An arginine at the very end of the target chain marks this site, where it joins other basic side chains on a surface of loops, strands and helix. The target is a DUF2000 domain-containing protein from Alphaproteobacteria, possibly a single domain of it, and the binder is a 114-residue nanobody.

Target sequence: MQEDLRLAIIVNPELPLGLLANTVGTISIGLGAKLPYIAARQLTDKSGTAIDISSDRPVPVLQADAETIRSIVLKAASFEERQAVVAFPAFARSMHVYAEYEKTFPDKELSSETIDGVGIAGPAKWVRSLTGSLKLLR

Starting nanobody: QVQLVESGGGLVQAGGSLRLSCAASGSISDDDIPGWYRQAPGKQRELVAAIIFEGNIDYADSVKGRFTLSRDNAKNTVYLQMNSLKPEDTAVYYCNVQSIGNYWGQGTQVTVSS

Backbone model:
Amino acid sequence: MQEDLRLAIIVNPELPLGLLANTVGTISIGLGAKLPYIAARQLTDKSGTAIDISSDRPVPVLQADAETIRSIVLKAASFEERQAVVAFPAFARSMHVYAEYEKTFPDKELSSETIDGVGIAGPAKWVRSLTGSLKLLR
Amino acid sequence: QVQLVESGGGLVQAGGSLRLSCAASGSISDDDIPGWYRQAPGKQRELVAAIIFEGNIDYADSVKGRFTLSRDNAKNTVYLQMNSLKPEDTAVYYCNVQSIGNYWGQGTQVTVSS
């Protein structure tokens, strides 16, 4: 029943490599938490060593500029049938304690913020409509 | 595990054409992202073209208008039609399928002489 589910991550390619990697990684954790069934299995090798899987389906990483990412976040957040919208605003970079992030967020307007990346999950047609013109991260 | 086998490389004069083929040993899903990368001597591997979705093909700027990526689902094969070839297109071309993991072919040499 989850075969129509599509995922995509969109990230700003101008971020320094370490920040870009952290942004994608943090967004992936949020997607996994909202959709735990995509990674709810283990694999066991021939010696009996078990590991947890990462994802049971492809997760393309696309690129866009900050304004396009912001537009995608706002469009995705208003869609009733979305299964996940995980955004990483630029002001989160300086939040070392999650409680600070929680307290600061209500003082922000996402329509006015730089968004470093977004992960979306939902119906395939919807995901395509948001990402169909975007390029792969180089 | 899917194996990818490239063919169609070779030596061609500038202005000429080549068609690269990549045959997969198994089905390439509609969710998968098949494409081609290339690597010239002393340079990093770069994207040439990839099919992200039906109707959305991401081409490198340097090849737009000259190269065409297509697929034949019945044959589990991905094609790269390369027209108006230039010496700077000389590289090893690799078939790639991005799926749960990344699958790579062994590469095929394309050499464009002036």

All structures here were computed, and every verdict on binding rests on those models rather than on measurement. Numbering runs sequentially along each chain, without an antibody scheme.

In the starting model, the binder's CDR2 lay along the target from Arg128 to Arg138, while CDR1 reached target Arg6, Pro58 and Pro60, and CDR3 touched target Asp56. At each step, a script mutated the best design so far, the incumbent, and the variant was compared with it.

## Step 1: A50V+D58E

A50V+D58E, both in CDR2, was predicted to be strongly deleterious. Binder Ala50 had only grazed target Leu136, but binder Asp58 had packed against target Lys135, hydrogen-bonded to the Leu136 backbone and formed a salt bridge with Arg138. The variant had no reliable pose. Glutamate keeps the charge but reaches farther, which may have spoiled that geometry, though valine's bulk could also have mattered.

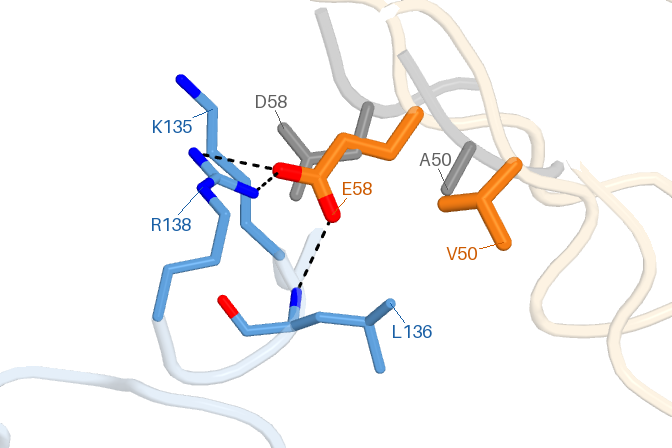
A50V and D58E near target Lys135, Leu136 and Arg138, with old side chains gray, new ones orange and target residues blue. Here and below, any dashes link polar atoms that lie close in one sampled model; the text counts only contacts that most of the models share.

## Step 2: F53R+Y59F

The CDR2 pair F53R+Y59F was also predicted to be strongly deleterious. Binder Phe53 had rested against target Arg128, and binder Tyr59 had brushed target Lys135 and Arg138. The variant could not be placed with confidence. Repulsion between the new arginine and the target's arginines is one plausible cause.

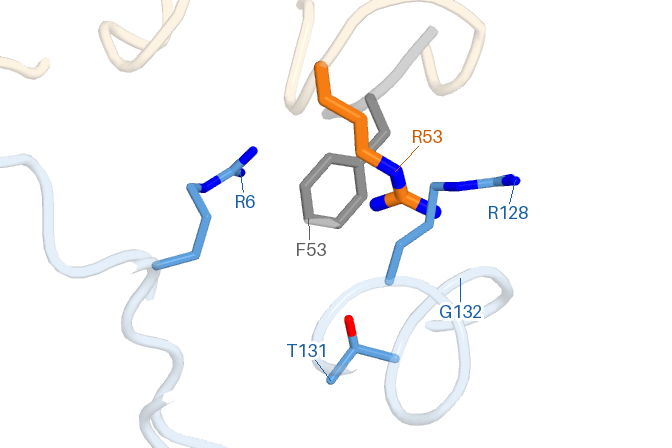
F53R beside target Arg6, Arg128, Thr131 and Gly132.

## Step 3: E54T+D58E

For E54T+D58E, again in CDR2, the prediction was strongly deleterious. Binder Glu54 had made a backbone hydrogen bond with target Arg128, and no dependable pose survived the change. Threonine removed an acid from a basic neighborhood, but the recurrence of D58E cast suspicion on that mutation too.

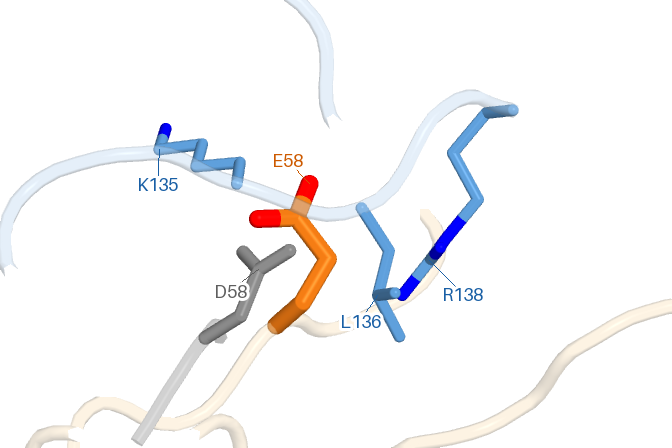
D58E with target Lys135, Leu136 and Arg138.

## Step 4: D31N+Y59F

D31N in CDR1 with Y59F in CDR2 was predicted to be neutral, and the incumbent stayed. Binder Asn31 replaced the salt bridge to target Arg6 with a hydrogen bond and packing, and still lay against target Pro58. Binder Phe59 made a backbone hydrogen bond with target Arg138. Neither the charge at 31 nor the hydroxyl at 59 seemed essential.

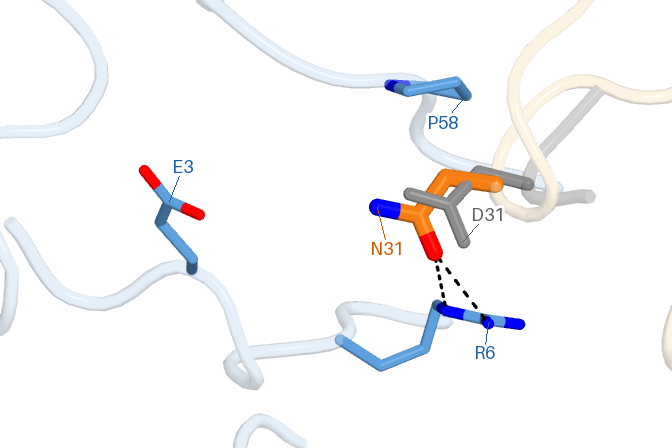
D31N among target Glu3, Arg6 and Pro58.

## Step 5: D31L+P34S

Two CDR1 mutations, D31L+P34S, were predicted to be deleterious. Unlike aspartate or asparagine, leucine offers target Arg6 no polar partner. Binder Pro34 had no consistent target contact, although its ring may have shaped the loop. With the variant's pose uncertain, either explanation remained open.

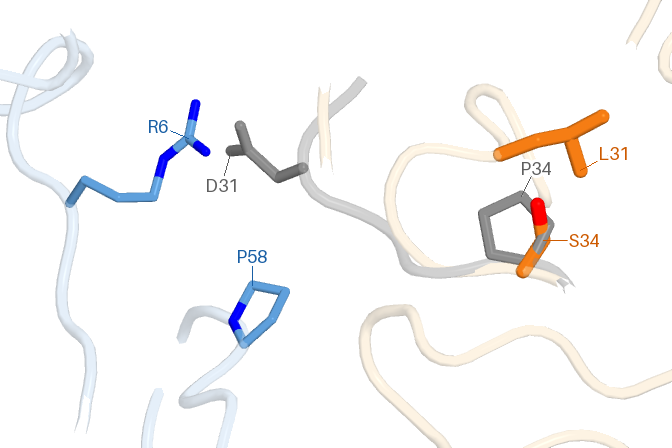
D31L and P34S, overlaid on the earlier pose, near target Arg6 and Pro58.

## Step 6: N56L+Y59S

A deleterious effect was predicted for N56L+Y59S in CDR2. Binder Asn56 had sat against target Gly132 and hydrogen-bonded to its backbone, while serine removed the ring that had skimmed target Lys135 and Arg138. The model settled on no clear pose, so the contacts could not identify the cause.

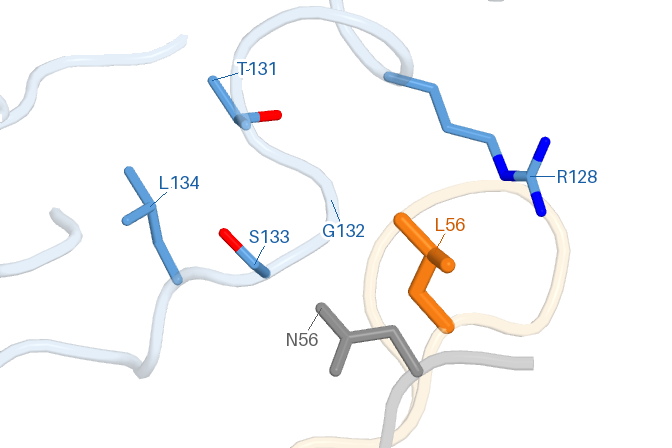
N56L alongside target Arg128 and Thr131 through Leu134.

## Step 7: D58G+Q98G

D58G in CDR2 with Q98G in CDR3 came out as strongly deleterious in the prediction. Glycine removed the binder carboxylate that had paired with target Arg138, along with the light touch of binder Gln98 on target Val59 and Pro60. No trustworthy pose emerged, and added backbone flexibility may have compounded the loss.

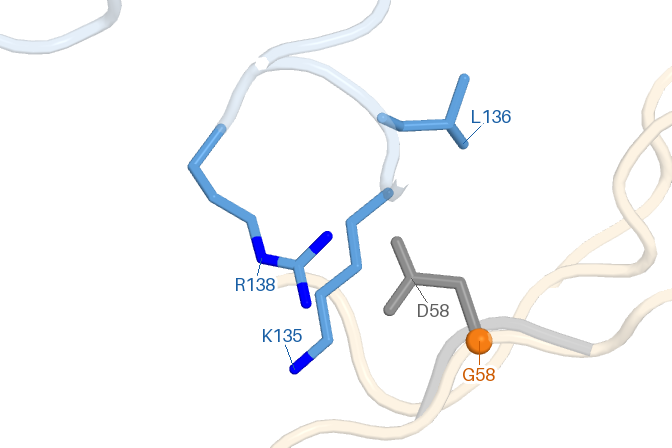
D58G, overlaid on the earlier pose, by target Lys135, Leu136 and Arg138.

## Step 8: D58S+Y59F

Changing neighboring CDR2 residues, D58S+Y59F, was predicted to be strongly deleterious. Serine can hydrogen-bond but cannot form a salt bridge with target Arg138, and the variant's placement was unresolved. Since Y59F had been tolerated in step 4, losing binder Asp58 was the likelier cause.

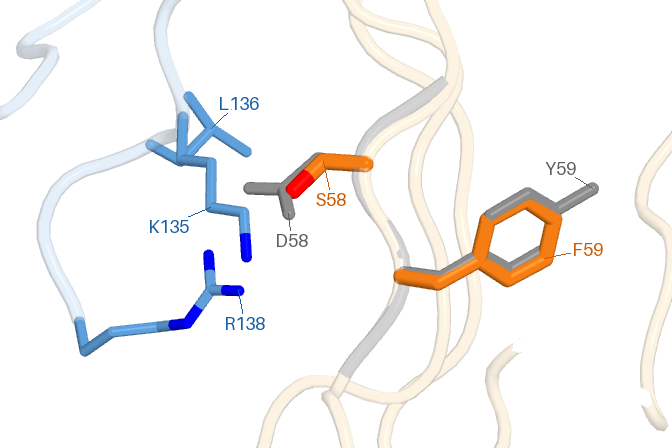
D58S and Y59F, overlaid on the earlier pose, with target Lys135, Leu136 and Arg138.

## Step 9: Y59F+S99T

Y59F+S99T, spanning CDR2 and CDR3, was predicted to be deleterious. Both binder residues had been peripheral, Tyr59 near target Lys135 and Arg138, and Ser99 near target Pro58. Those faint contacts did not explain why the variant lacked a convincing pose.

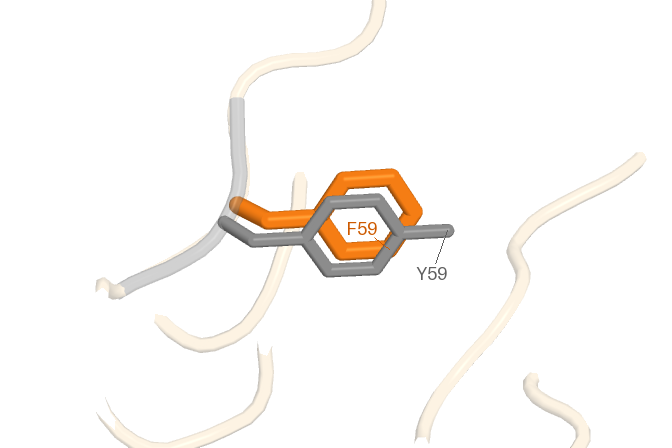
Y59F, with no target residue close enough to be drawn.

## Step 10: F53W+N56P

F53W+N56P in CDR2 was predicted to be beneficial and became the incumbent. Where binder Phe53 had packed only on target Arg128, Trp53 also reached Arg6, Ala8, Pro60 and Val127. The larger indole plausibly suited this mix of nonpolar groups and flat arginine side chains. Binder Pro56 gave up the hydrogen bond to target Gly132 and made only glancing contact, though it may have stiffened the loop.

Elsewhere, target Arg6 gained a backbone hydrogen bond with binder Asp30 and a salt bridge with binder Glu54. Binder Asp31 lost its packing on target Pro58, as did binder Ile52 on target Leu62. Neither mutation could be credited alone.

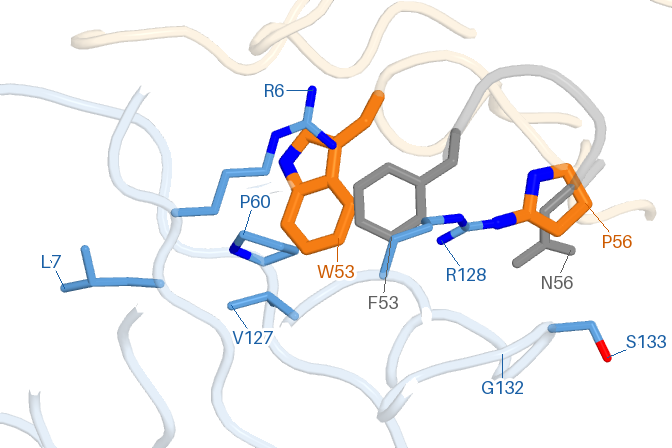
F53W and N56P with target Arg6, Pro60, Val127, Arg128 and Gly132.

## Step 11: D58Y+I100P

The prediction for D58Y+I100P, in CDR2 and CDR3, was strongly deleterious. A bulky, uncharged ring replaced the binder acid facing target Arg138, and proline constrained the backbone where binder Ile100 had met target Asp56. As with the earlier replacements of binder Asp58, the model found no credible pose.

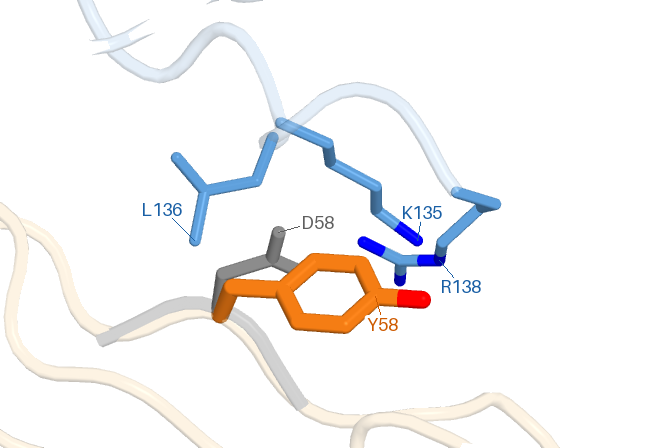
D58Y, overlaid on the earlier pose, against target Lys135, Leu136 and Arg138.

## Step 12: E54D+Q98Y

E54D in CDR2 with Q98Y in CDR3 was predicted to be beneficial, and both were carried forward. Binder Glu54 had formed a salt bridge with target Arg6, whereas the shorter Asp54 bridged to Arg128 as well. Binder Gln98 had scarcely met target Pro58, but Tyr98 packed on Pro58 and Val59 and hydrogen-bonded to the Val59 backbone. Tyrosine can both cover a nonpolar loop and satisfy its exposed backbone. Either gain may have outweighed binder Trp53 losing contact with target Ala8.

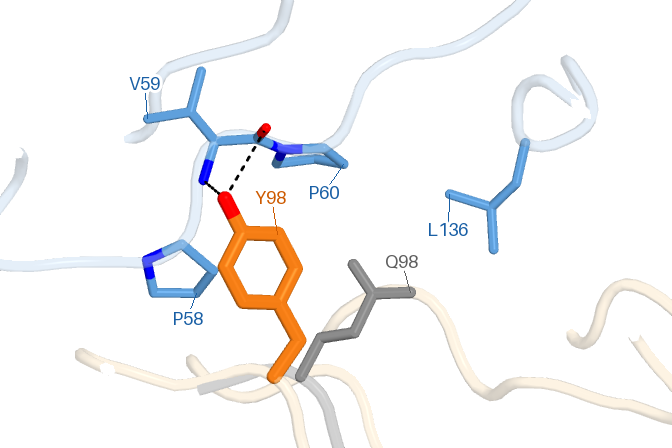
Q98Y beside target Pro58, Val59, Pro60 and Leu136.

## Step 13: W53F+D54E

Restoring two original CDR2 residues, W53F+D54E, was predicted to be deleterious. Binder Phe53 kept target Arg6 and Pro60 but lost Leu7 and Val127, which tryptophan had reached in the incumbent. Binder Glu54 kept the bridge to target Arg6 but not to Arg128. Renewed packing of binder Ile52 on target Leu62 apparently did not compensate. This supported Trp53 and Asp54 as a pair without separating them.

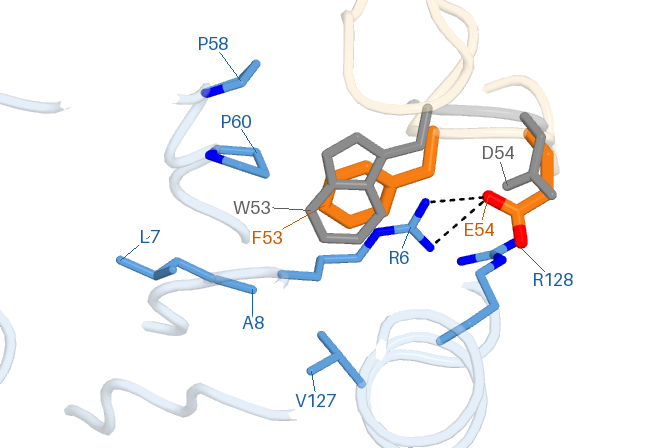
W53F and D54E among target Arg6, Leu7, Pro60, Val127 and Arg128.

## Step 14: G55Y+I100D

A beneficial effect was predicted for G55Y+I100D, in CDR2 and CDR3, making it the new incumbent. Binder Gly55 had offered only a backbone hydrogen bond with target Arg128. Tyr55 lay across target Arg128, Thr131 and Gly132 and hydrogen-bonded to Thr131, the target glycine perhaps leaving room for a flat ring. Binder Asp100, like the isoleucine before it, only skirted the target loop around Asp56, so tyrosine seemed the likelier contributor.

Binder Ile33 also gained packing on target Pro58, while binder Trp53 lost target Val127 and binder Asp54 lost its bridge to target Arg6.

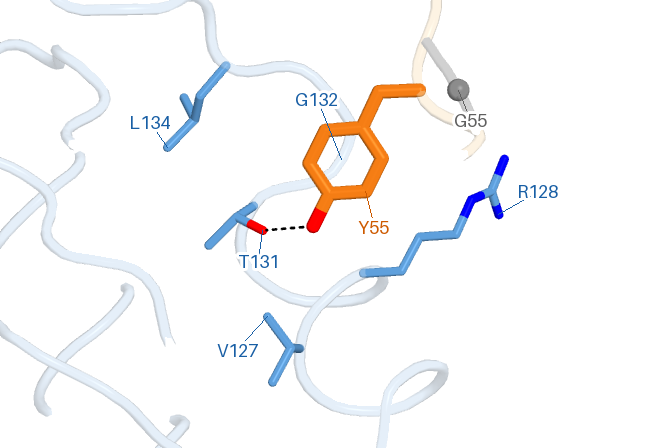
G55Y with target Val127, Arg128, Thr131, Gly132 and Leu134.

## Step 15: W53L+Y55L

W53L+Y55L in CDR2 was predicted to be strongly deleterious. The binder lost the ring on target Arg6 and Pro60 and the ring on target Arg128, Thr131 and Gly132, leaving no well-defined pose. Leucine is hydrophobic but neither flat nor able to hydrogen-bond through its side chain, so hydrophobicity alone seemed insufficient at one or both positions.

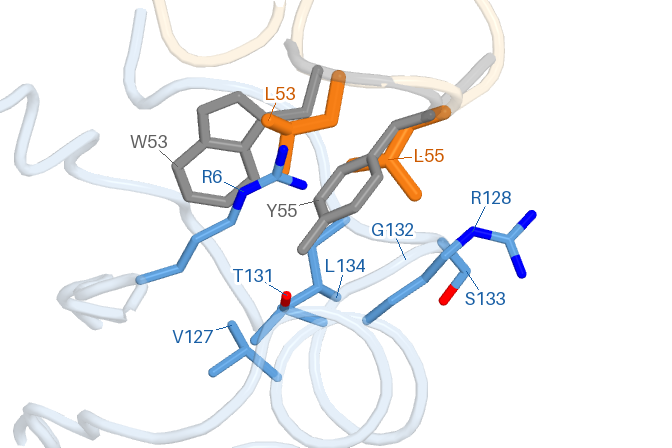
W53L and Y55L, overlaid on the earlier pose, near target Arg6, Arg128, Thr131 and Gly132.

## Step 16: I52V+Y55I

With I52V+Y55I, also in CDR2, the predicted effect was strongly deleterious. Valine shortened the binder side chain resting on target Leu136, and branched isoleucine lacked tyrosine's ring and its hydroxyl for target Thr131. The pose was too uncertain to show which mattered more.

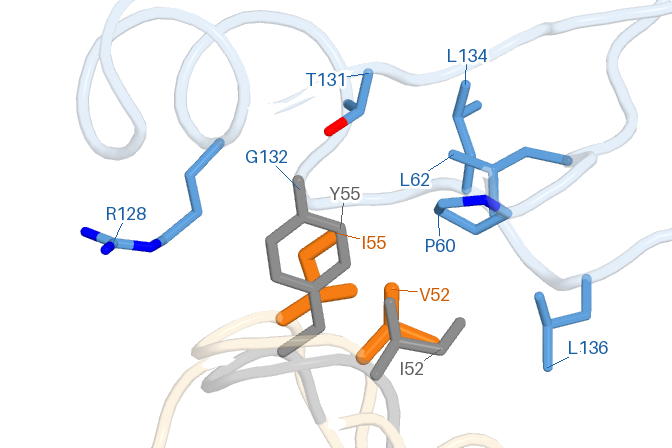
I52V and Y55I with target Leu62, Arg128, Thr131, Gly132 and Leu136.

## Step 17: Y55D+Y98S

Replacing tyrosines in CDR2 and CDR3, Y55D+Y98S, was predicted to be strongly deleterious. Binder Asp55 only grazed target Arg128 and Ser98 only grazed target Pro58, with both tyrosines' packing and hydrogen bonds gone. Binder Asp30 and Asp54 regained their bonds to target Arg6, and binder Trp53 returned to target Val127, but these apparently could not replace the rings.

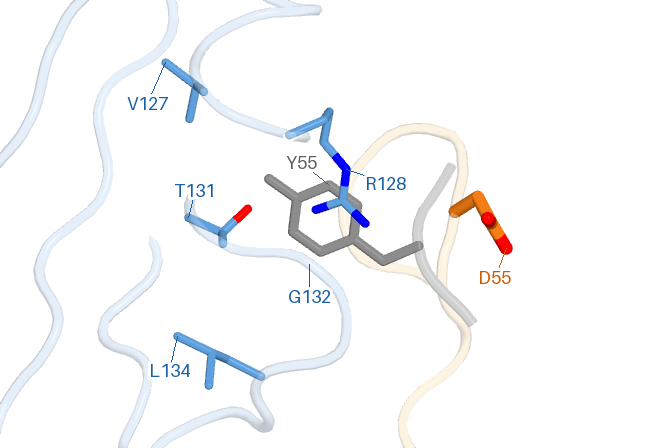
Y55D near target Val127, Arg128, Thr131 and Gly132.

## Step 18: D54W+Y55E

D54W+Y55E in CDR2 was predicted to be strongly deleterious. It exchanged the order of acid and aromatic, removing binder Asp54's salt bridge with target Arg128 and binder Tyr55's hold on target Thr131 and Gly132. No confident arrangement remained, suggesting that the placement of these groups mattered more than the loop's composition.

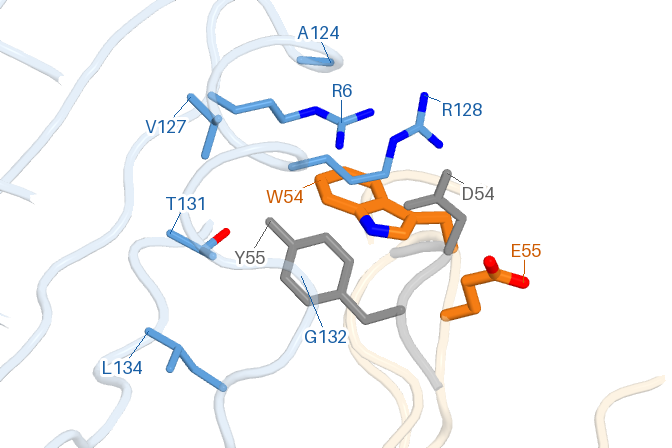
D54W and Y55E among target Arg6, Val127, Arg128, Thr131 and Gly132.

## The resulting design

The best design was the incumbent from step 14, carrying F53W+E54D+G55Y+N56P+Q98Y+I100D. Its interface was modelled with confidence, and it was predicted to bind far better than the start.

Final nanobody: QVQLVESGGGLVQAGGSLRLSCAASGSISDDDIPGWYRQAPGKQRELVAAIIWDYPIDYADSVKGRFTLSRDNAKNTVYLQMNSLKPEDTAVYYCNVYSDGNYWGQGTQVTVSS

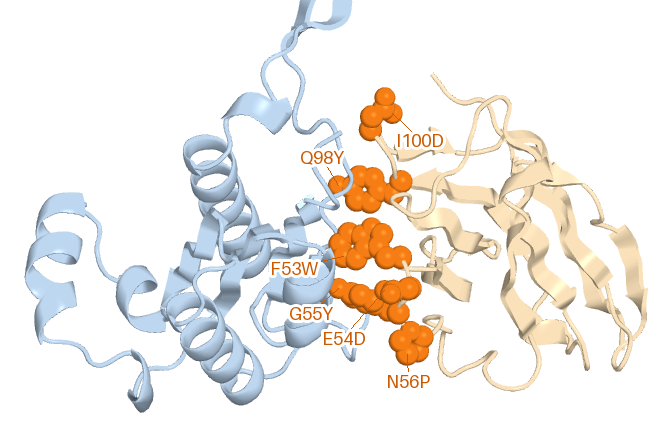
The final complex, with the target pale blue, the binder pale orange and side chains that differ from the start as orange spheres.

## What the target wants

The predictions favored short acids placed against the target's arginines. Binder Asp58 engaged target Lys135, Leu136 and Arg138, and every variant replacing it, even with glutamate, fared far worse. Binder Asp54 paired with target Arg128. Opposite target Arg6, binder position 31 appeared to accept aspartate or asparagine.

They also favored broad aromatic side chains on the binder: Trp53 on target Arg6 and Pro60, Tyr55 on target Arg128, Thr131 and Gly132, and Tyr98 on target Pro58 and Val59, with both tyrosines adding hydrogen bonds. Nonpolar support came from binder Ile33 on those target prolines, and from binder Ile52 and framework Leu47 on target Leu136.

The models argued against replacing binder Asp58, putting arginine at binder position 53, or trading the rings for aliphatic, acidic or small side chains. Because mutations always came in pairs, each single-position preference remains an inference.